Minibinder mutations against an Actinomycetes helix-turn-helix protein

The binder covered one face of the C-terminal helix of a helix-turn-helix domain-containing protein from Actinomycetes, along with the end of an earlier helix. This surface was largely aliphatic, with acidic side chains along its edge and toward the C-terminus.

Target sequence: MQHRAPEVHSPRERRDVESGEPGGAVPVRLHRIPDAMRLLSLSRSVIYEQIRSGRLRSVRQGRTRLIPADAIAEYVELLVREADDGAA

Starting binder, 89 residues: SDEEEFRSIRSELRRILAKFIGSEKASERAREIKKKVSPEQNARRLKKLLQAARVARNMMGGEREVEKLRRIMRRARRLLRRLRRKAAQ

Folding the sequences together gives this model.
């Protein structure tokens, strides 16, 4: 079955993109840039700066740039490390 | 004192954030901060921790844990304001 999941748009629940592939891989939760802006509390331009500098990992699905949920966790870990190191 | 309050808030925040991040990096979470720290340095550290906490709160689903984190964040924001006032003097 090779089609997009038939997702109804919910204004309250802009969810991770779920792959419709029956390939056995567990889907990674992916966030669109507007959702990542809300979750990270960053403007669009700052998110792109974080991506360009390598601080925030992203992937592409077609023309769409997406932020994996575990990349957000990695970003949180980076901030904690900087809190420890940035005082020096 | 502000230094004692900072260490208390940092300890609580790091524990909650480590749980959110998972235990992949558990070996790094025991790092201690050296004593000689200015209010400006602690303000920068606290700002980063608050940034991290906000992201974790936005991702969390448990109401009890979110409320606990929110209370610690309120304390942290009050301390951050005090540290910034001292750094500007």
């Amino acid at each position: 079955m090779q089609h997009r999941a038939p997702e109804v748009h919910s204004p309250r629940e802009r969810r991770d993109v779920e792959s419709g592939e029956p390939g056995g891989a567990v889907p990674v939760r992916l966030h669109r840039i507007p959702d990542a802006m809300r979750l990270l509390s960053l403007s669009r331009s700052v998110i792109y700066e974080q991506i360009r500098s390598g601080r925030l990992r992203s992937v592409r699905q077609g023309r769409t740039r997406l932020i994996p949920a575990d990349a957000i966790a990695e970003y949180v870990e980076l901030l904690v490390r900087e809190a420890d190191d940035g005082a020096a | 004192s502000d230094e004692e309050e900072f260490r208390s808030i940092r300890s609580e925040l790091r524990r909650i954030l480590a749980k959110f991040i998972g235990s992949e990096k558990a070996s790094e979470r025991a790092r201690e901060i050296k004593k000689k720290v200015s209010p400006e340095q602690n303000a920068r550290r606290l700002k980063k921790l608050l940034q991290a906490a906000r992201v974790a709160r936005n991702m969390m689903g448990g109401e009890r844990e979110v409320e606990k984190l929110r209370r610690i964040m309120r304390r942290a924001r009050r301390l951050l304001r005090r540290l910034r006032r001292k750094a500007a003097q």

All structures and binding outcomes here were computed, and none was measured.

At the start, binder helix 1 laid L17, F20 and I21 against the target between A73 and V80, while its R10 and R14 formed salt bridges with target D84. Binder helix 2 ran from target E82 and A83, across L79 and V76, to R38 and L39. Each mutant was made from the best design so far, called the incumbent, and compared with it.

Mutant 1. The mutations were R to F at position 7 and F to S at position 20, both in helix 1. R7 had no stable contact, while F20 lay against target A73 and V76. Their predicted effect was to improve binding, and both were carried forward. Neither new residue engaged the target, but the binder shifted: L17 moved from target V80 to V76, I21 traded target E77 for A73, N58 gained a hydrogen bond to target S41, and R31 lost its salt bridge to target D85. Removing the bulky ring may have allowed a better seating, though neither mutation was tested alone.

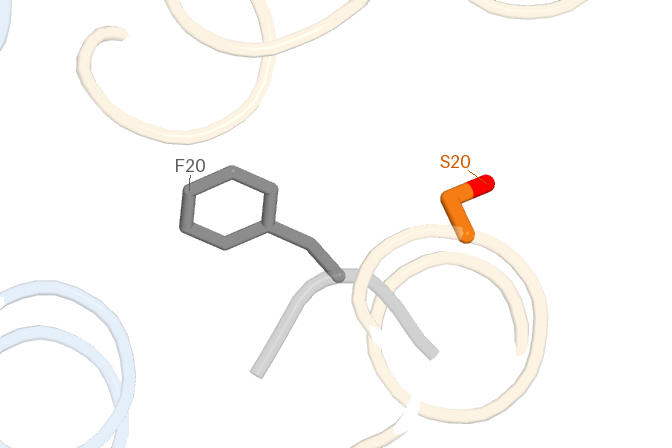
F to S at position 20, with the old binder overlaid on the new pose; close-ups show old side chains in gray, new ones in orange and any target residues in blue. Dashes in these pictures mark polar contacts in a single prediction; only those that persist from model to model count as bonds in the text.

Mutant 2. Helix 2 received R to K at position 54 and N to Q at position 58. R54 had rested on target S41, and N58 had hydrogen-bonded to S41 and the backbone of target R38 and L39. The pair greatly reduced predicted affinity. K54 only grazed S41, and Q58 touched L39 without making the hydrogen bonds. Glutamine's extra methylene probably put the amide out of register, although position 54 may also have contributed.

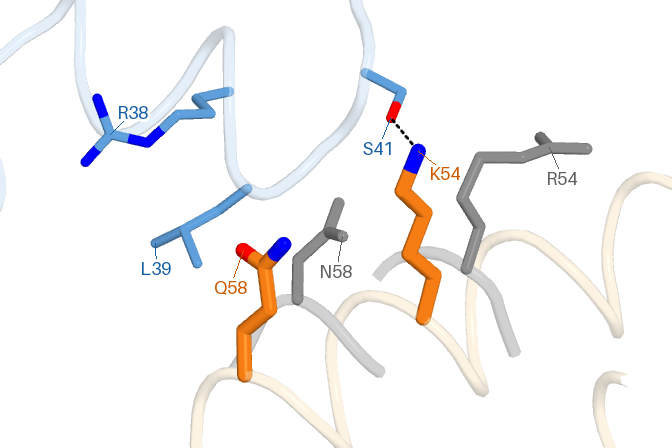
N to Q at position 58 and R to K at position 54, with target R38, L39 and S41.

Mutant 3. K to H at position 35 changed a loop residue that had no lasting target contact. This mutant was predicted to bind about as tightly as the incumbent and was not kept. H35 was equally unengaged. Binder N58 lost its hydrogen bond to target S41, which suggested that this bond mattered little.

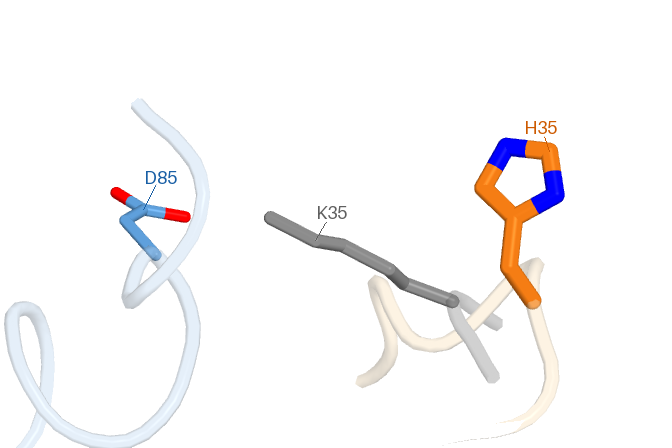
K to H at position 35, with target D85.

Mutant 4. K to A at position 48 came with M to E at position 59, both in helix 2. K48 had touched target L79, E82 and A83, forming a salt bridge with E82 despite the nearby positive charge of target R55. M59 had lain against target I72. Per the model, binding moved sharply downward. The binder could not be placed reliably, so its new contacts were unknown. Losing the salt bridge and bringing a carboxylate to a nonpolar patch were both plausible causes.

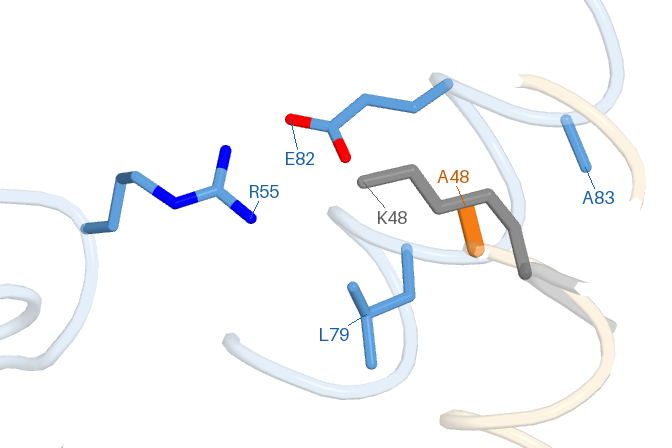
K to A at position 48, with target R55, L79, E82 and A83.

Mutant 5. A to I at position 52 enlarged a helix 2 residue that sat against target L79. With this mutation applied, binding was expected to go down steeply. I52 reached target V80 as well as L79, and the binder shifted. The helices probably approached too closely here to fit a branched side chain.

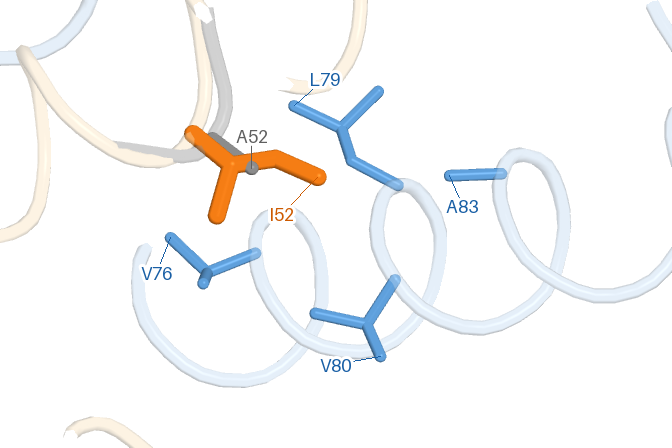
A to I at position 52, with target V76, L79, V80 and A83 and the old binder overlaid on the new pose.

Mutant 6. R to K at position 14 was paired with N to F at position 58. R14 had lain across target V80 and paired with D84, while N58 had hydrogen-bonded to target R38, L39 and S41. The model suggested that the pair severely hindered recognition of the target. No dependable complex emerged. A phenyl ring could not replace the amide's hydrogen bonds, and the shorter lysine may have served D84 less well.

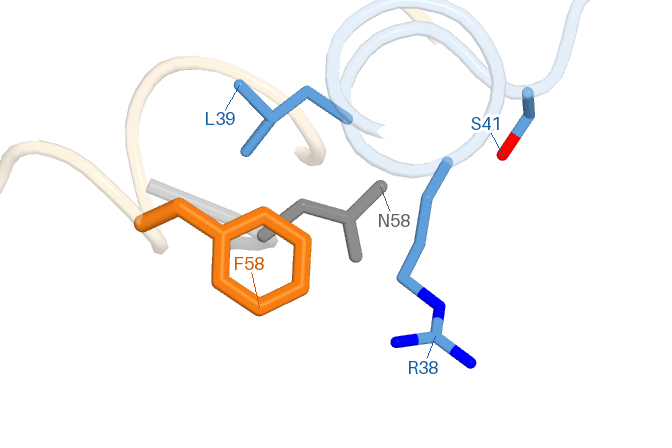
N to F at position 58, with target R38, L39 and S41.

Mutant 7. I to H at position 33 replaced a loop residue that only brushed target D84. It did essentially nothing to predicted binding, and the incumbent stayed. H33 made a hydrogen bond to the backbone of D84, perhaps worth little more than the bonds to water it replaced.

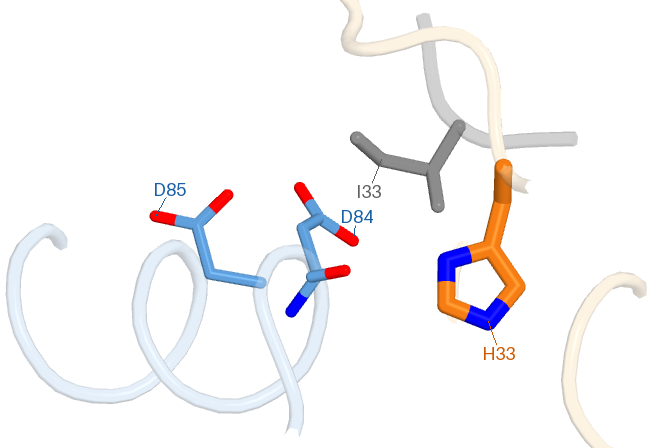
I to H at position 33, with target D84 and D85.

Mutant 8. R to Y at position 29 removed a loop charge that lay near the like charge of target R81. The mutation reduced predicted affinity. Y29 found no stable partner, binder R45 lost its contact with target G86 and its hydrogen bond to the A83 backbone, and binder N58 let go of target S41. The losses at R45 may have outweighed any relief of repulsion, but the contacts did not show why they occurred.

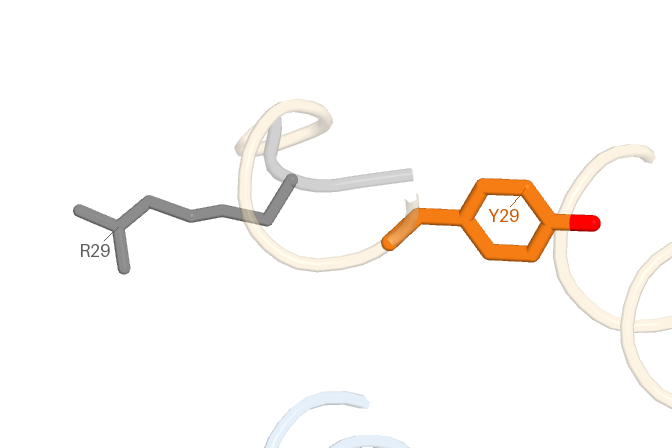
R to Y at position 29, with the old binder overlaid on the new pose.

Mutant 9. Helix 1 received R to L at position 10 and L to Y at position 17. R10 had formed a salt bridge with target D84, and L17 had touched target V76. This mutant was predicted to bind far less tightly than the incumbent. L10 hardly reached target V80 and D84, while Y17 covered V76 and V80. Binder K48 also lost target A83, and N58 its bond to target S41. The missing salt bridge, crowding by tyrosine, or both could have been responsible.

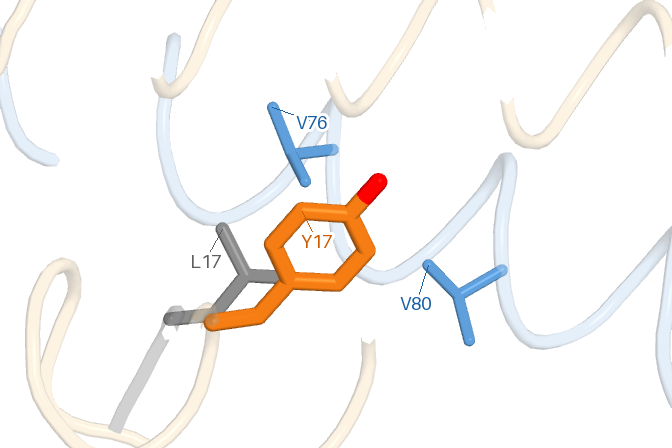
L to Y at position 17, with target V76 and V80.

Mutant 10. R to I at position 54 and N to Q at position 58 altered the residues that had met target S41 and, for N58, the backbone of R38 and L39. Modelled binding moved far below that of the incumbent. The complex was too uncertain to read contacts from. Q58 had now fared badly with two different partners, which cast suspicion on it, but both mutants also lacked R54.

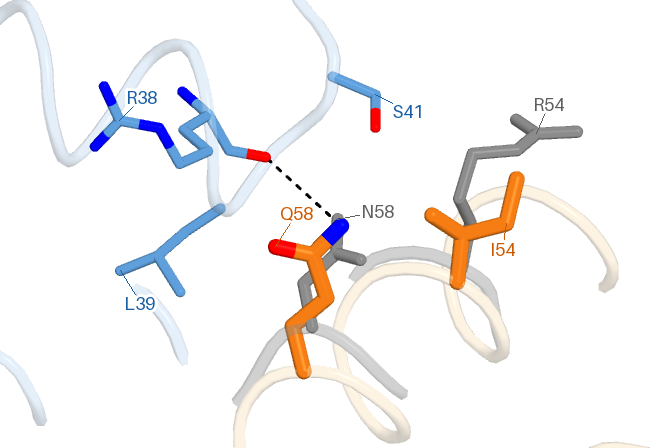
N to Q at position 58 and R to I at position 54, with target R38, L39 and S41.

Mutant 11. R to A at position 57, in helix 2, came with R to E at position 64, in helix 3. Neither arginine had held a target contact. With both applied, binding was expected to go up, and this mutant became the incumbent. The new residues also stayed off the target, while binder M59 gained target A73 and N58 lost its bond to target S41. These contacts explained little. Reducing the binder's crowded positive charge may have steadied its helices.

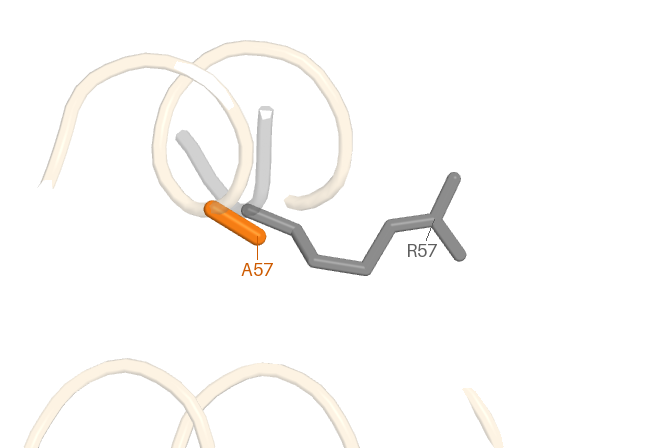
R to A at position 57 of the binder.

Mutant 12. Helix 2 received R to A at position 45 and K to P at position 48. R45 had touched target A83 and G86 and hydrogen-bonded to the A83 backbone, and K48 had paired with target E82. The model suggested that these mutations hindered recognition. The binder shifted, leaving A45 on target A83 and P48 on L79 and A83. Binder Q51 gained a hydrogen bond to the target L40 backbone, and M59 lost target A73. The lost polar contacts and proline's tendency to distort helices were both likely costs.

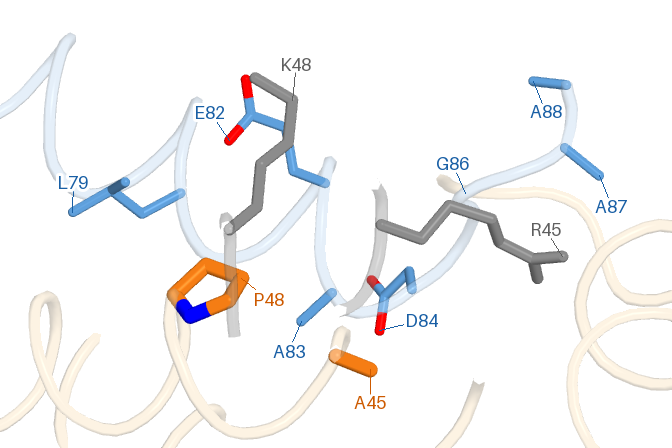
K to P at position 48 and R to A at position 45, with target residues including L79, E82, A83 and G86.

Mutant 13. A to I at position 26 enlarged a loop residue that had no consistent contact. Its predicted effect was to improve binding, and it was carried forward. I26 settled against target E77 and V80. Binder I21 took over target V76 from L17, and M59 lost target A73. The larger aliphatic side chain probably covered surface that alanine could not reach.

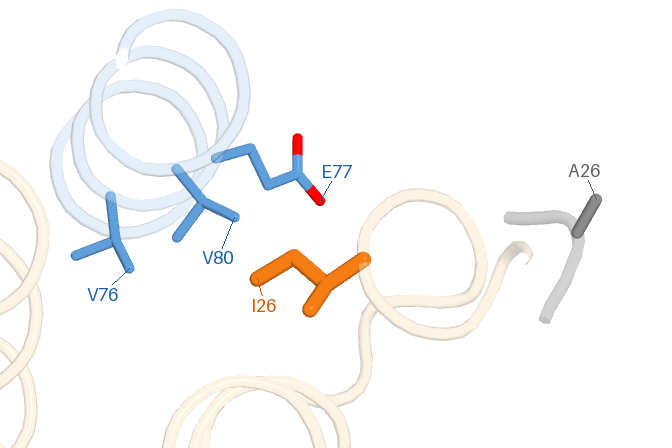
A to I at position 26, with target V76, E77 and V80 and the old binder overlaid on the new pose.

Mutant 14. Q to L at position 51 changed a helix 2 residue lying against target L79. The mutation lowered computed affinity. L51 still touched L79, so the contacts did not explain the drop. Glutamine had reached the target L40 backbone in mutant 12, hinting that a polar tip suited this spot.

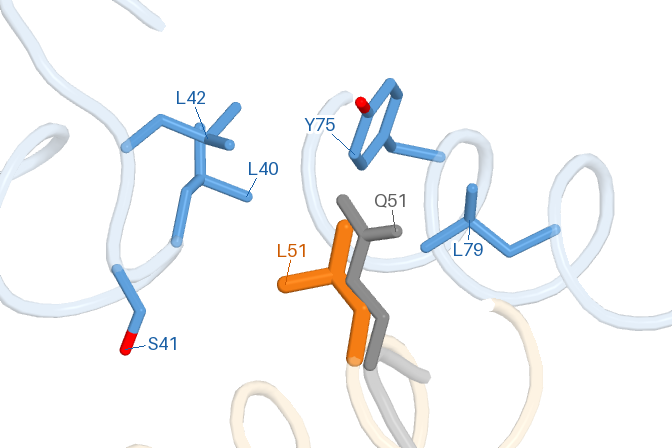
Q to L at position 51, with target L40, S41, L42, Y75 and L79.

Mutant 15. K to N at position 48 came with N to L at position 58. K48 had made the salt bridge to target E82, and N58 the hydrogen bonds to the backbone of target R38 and L39. This mutant was predicted to bind much more weakly than the incumbent. It gave no trustworthy placement, possibly because helix 2 had lost polar anchors toward both ends at once.

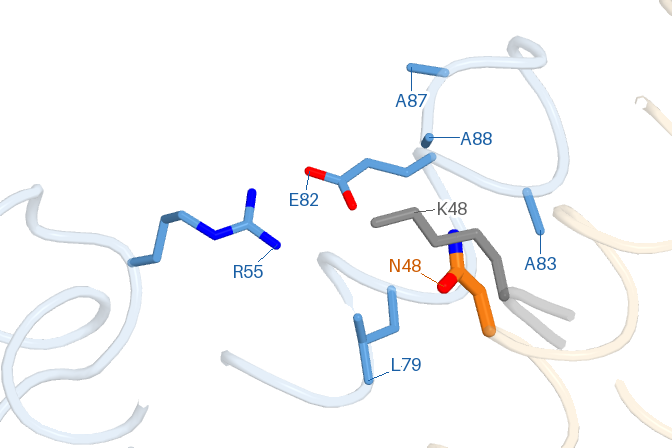
K to N at position 48, with target residues including R55, L79, E82 and A83.

Mutant 16. A to Q at position 30 lengthened a loop residue that skimmed target D84. Per the model, binding moved neither up nor down, and the incumbent stayed. Q30 made no regular contact and probably faced solvent, while binder I33 came to rest on D84 without evident benefit.

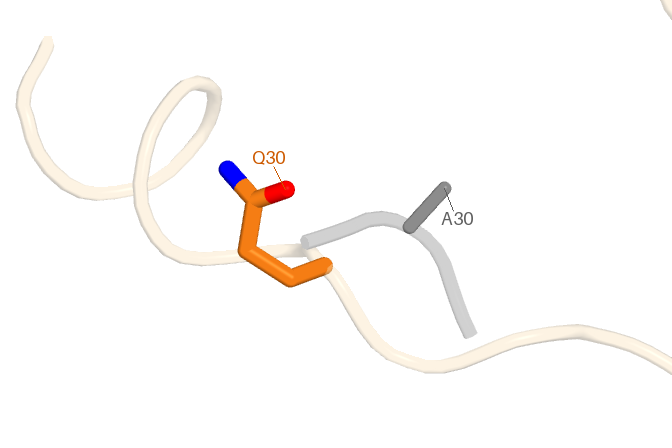
A to Q at position 30, with the old binder overlaid on the new pose.

Mutant 17. L to F at position 17, in helix 1, was combined with A to M at position 52, in helix 2. L17 had lightly touched target V76 and V80, and A52 had sat against target L79. With both applied, binding was expected to fall steeply. No reliable binding mode was found. As in mutants 5 and 9, added bulk here may have held the binder away from the target helix.

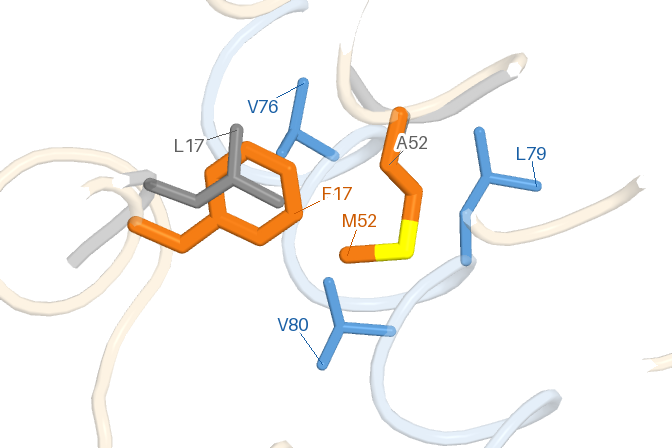
A to M at position 52 and L to F at position 17, overlaid on the earlier design's pose, with target V76, L79 and V80.

Mutant 18. R to E at position 14 reversed the charge of a helix 1 residue that lay on target V80 and paired with D84. The model suggested that this hindered recognition. E14 still touched V80 but set a negative charge beside D84, the likely cause. Binder I21 lost target V76 and I26 lost target V80. New contacts from R10 to target D84, L17 to target V76 and Q51 to the target L40 backbone did not compensate.

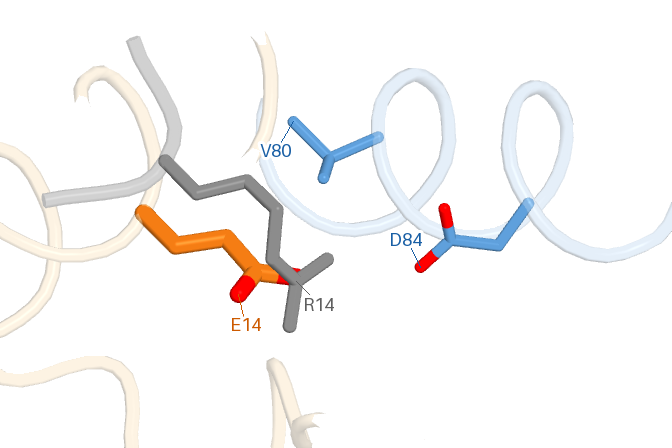
R to E at position 14, with target V80 and D84.

The best design overall was mutant 13, predicted to bind far better than the start. It carried R to F at position 7, F to S at position 20, A to I at position 26, R to A at position 57 and R to E at position 64.

Final sequence: SDEEEFFSIRSELRRILAKSIGSEKISERAREIKKKVSPEQNARRLKKLLQAARVAANMMGGEEEVEKLRRIMRRARRLLRRLRRKAAQ

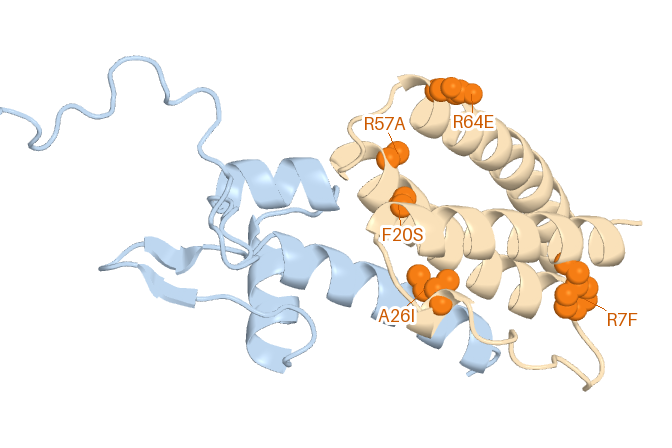
The final complex, with the target in pale blue, the binder in pale orange and side chains that differ from the start as orange spheres.

The predictions favored a closely fitted aliphatic center with polar anchors at either end. In the center, binder I21, A52, L49, V55 and M59 covered target L40, I72, A73, V76, L79 and A83. Isoleucine at position 26, on target E77 and V80, was the only gain traced to a single mutation. At the acidic end, the favored designs kept binder R10 and R14 on target D84, K48 on target E82 and R45 on target A83 and G86. At the other end, they kept the short amide of binder N58 on the backbone of target R38 and L39, with R54 on target S41. Glutamine was preferred to leucine at position 51.

The predictions disfavored extra bulk at binder position 52, an acid at 14 and tyrosine at 29. Less certainly, since these mutations came in pairs, they argued against aromatic rings at 17 and 20, an acid at 59, and replacing R10, K48 or N58.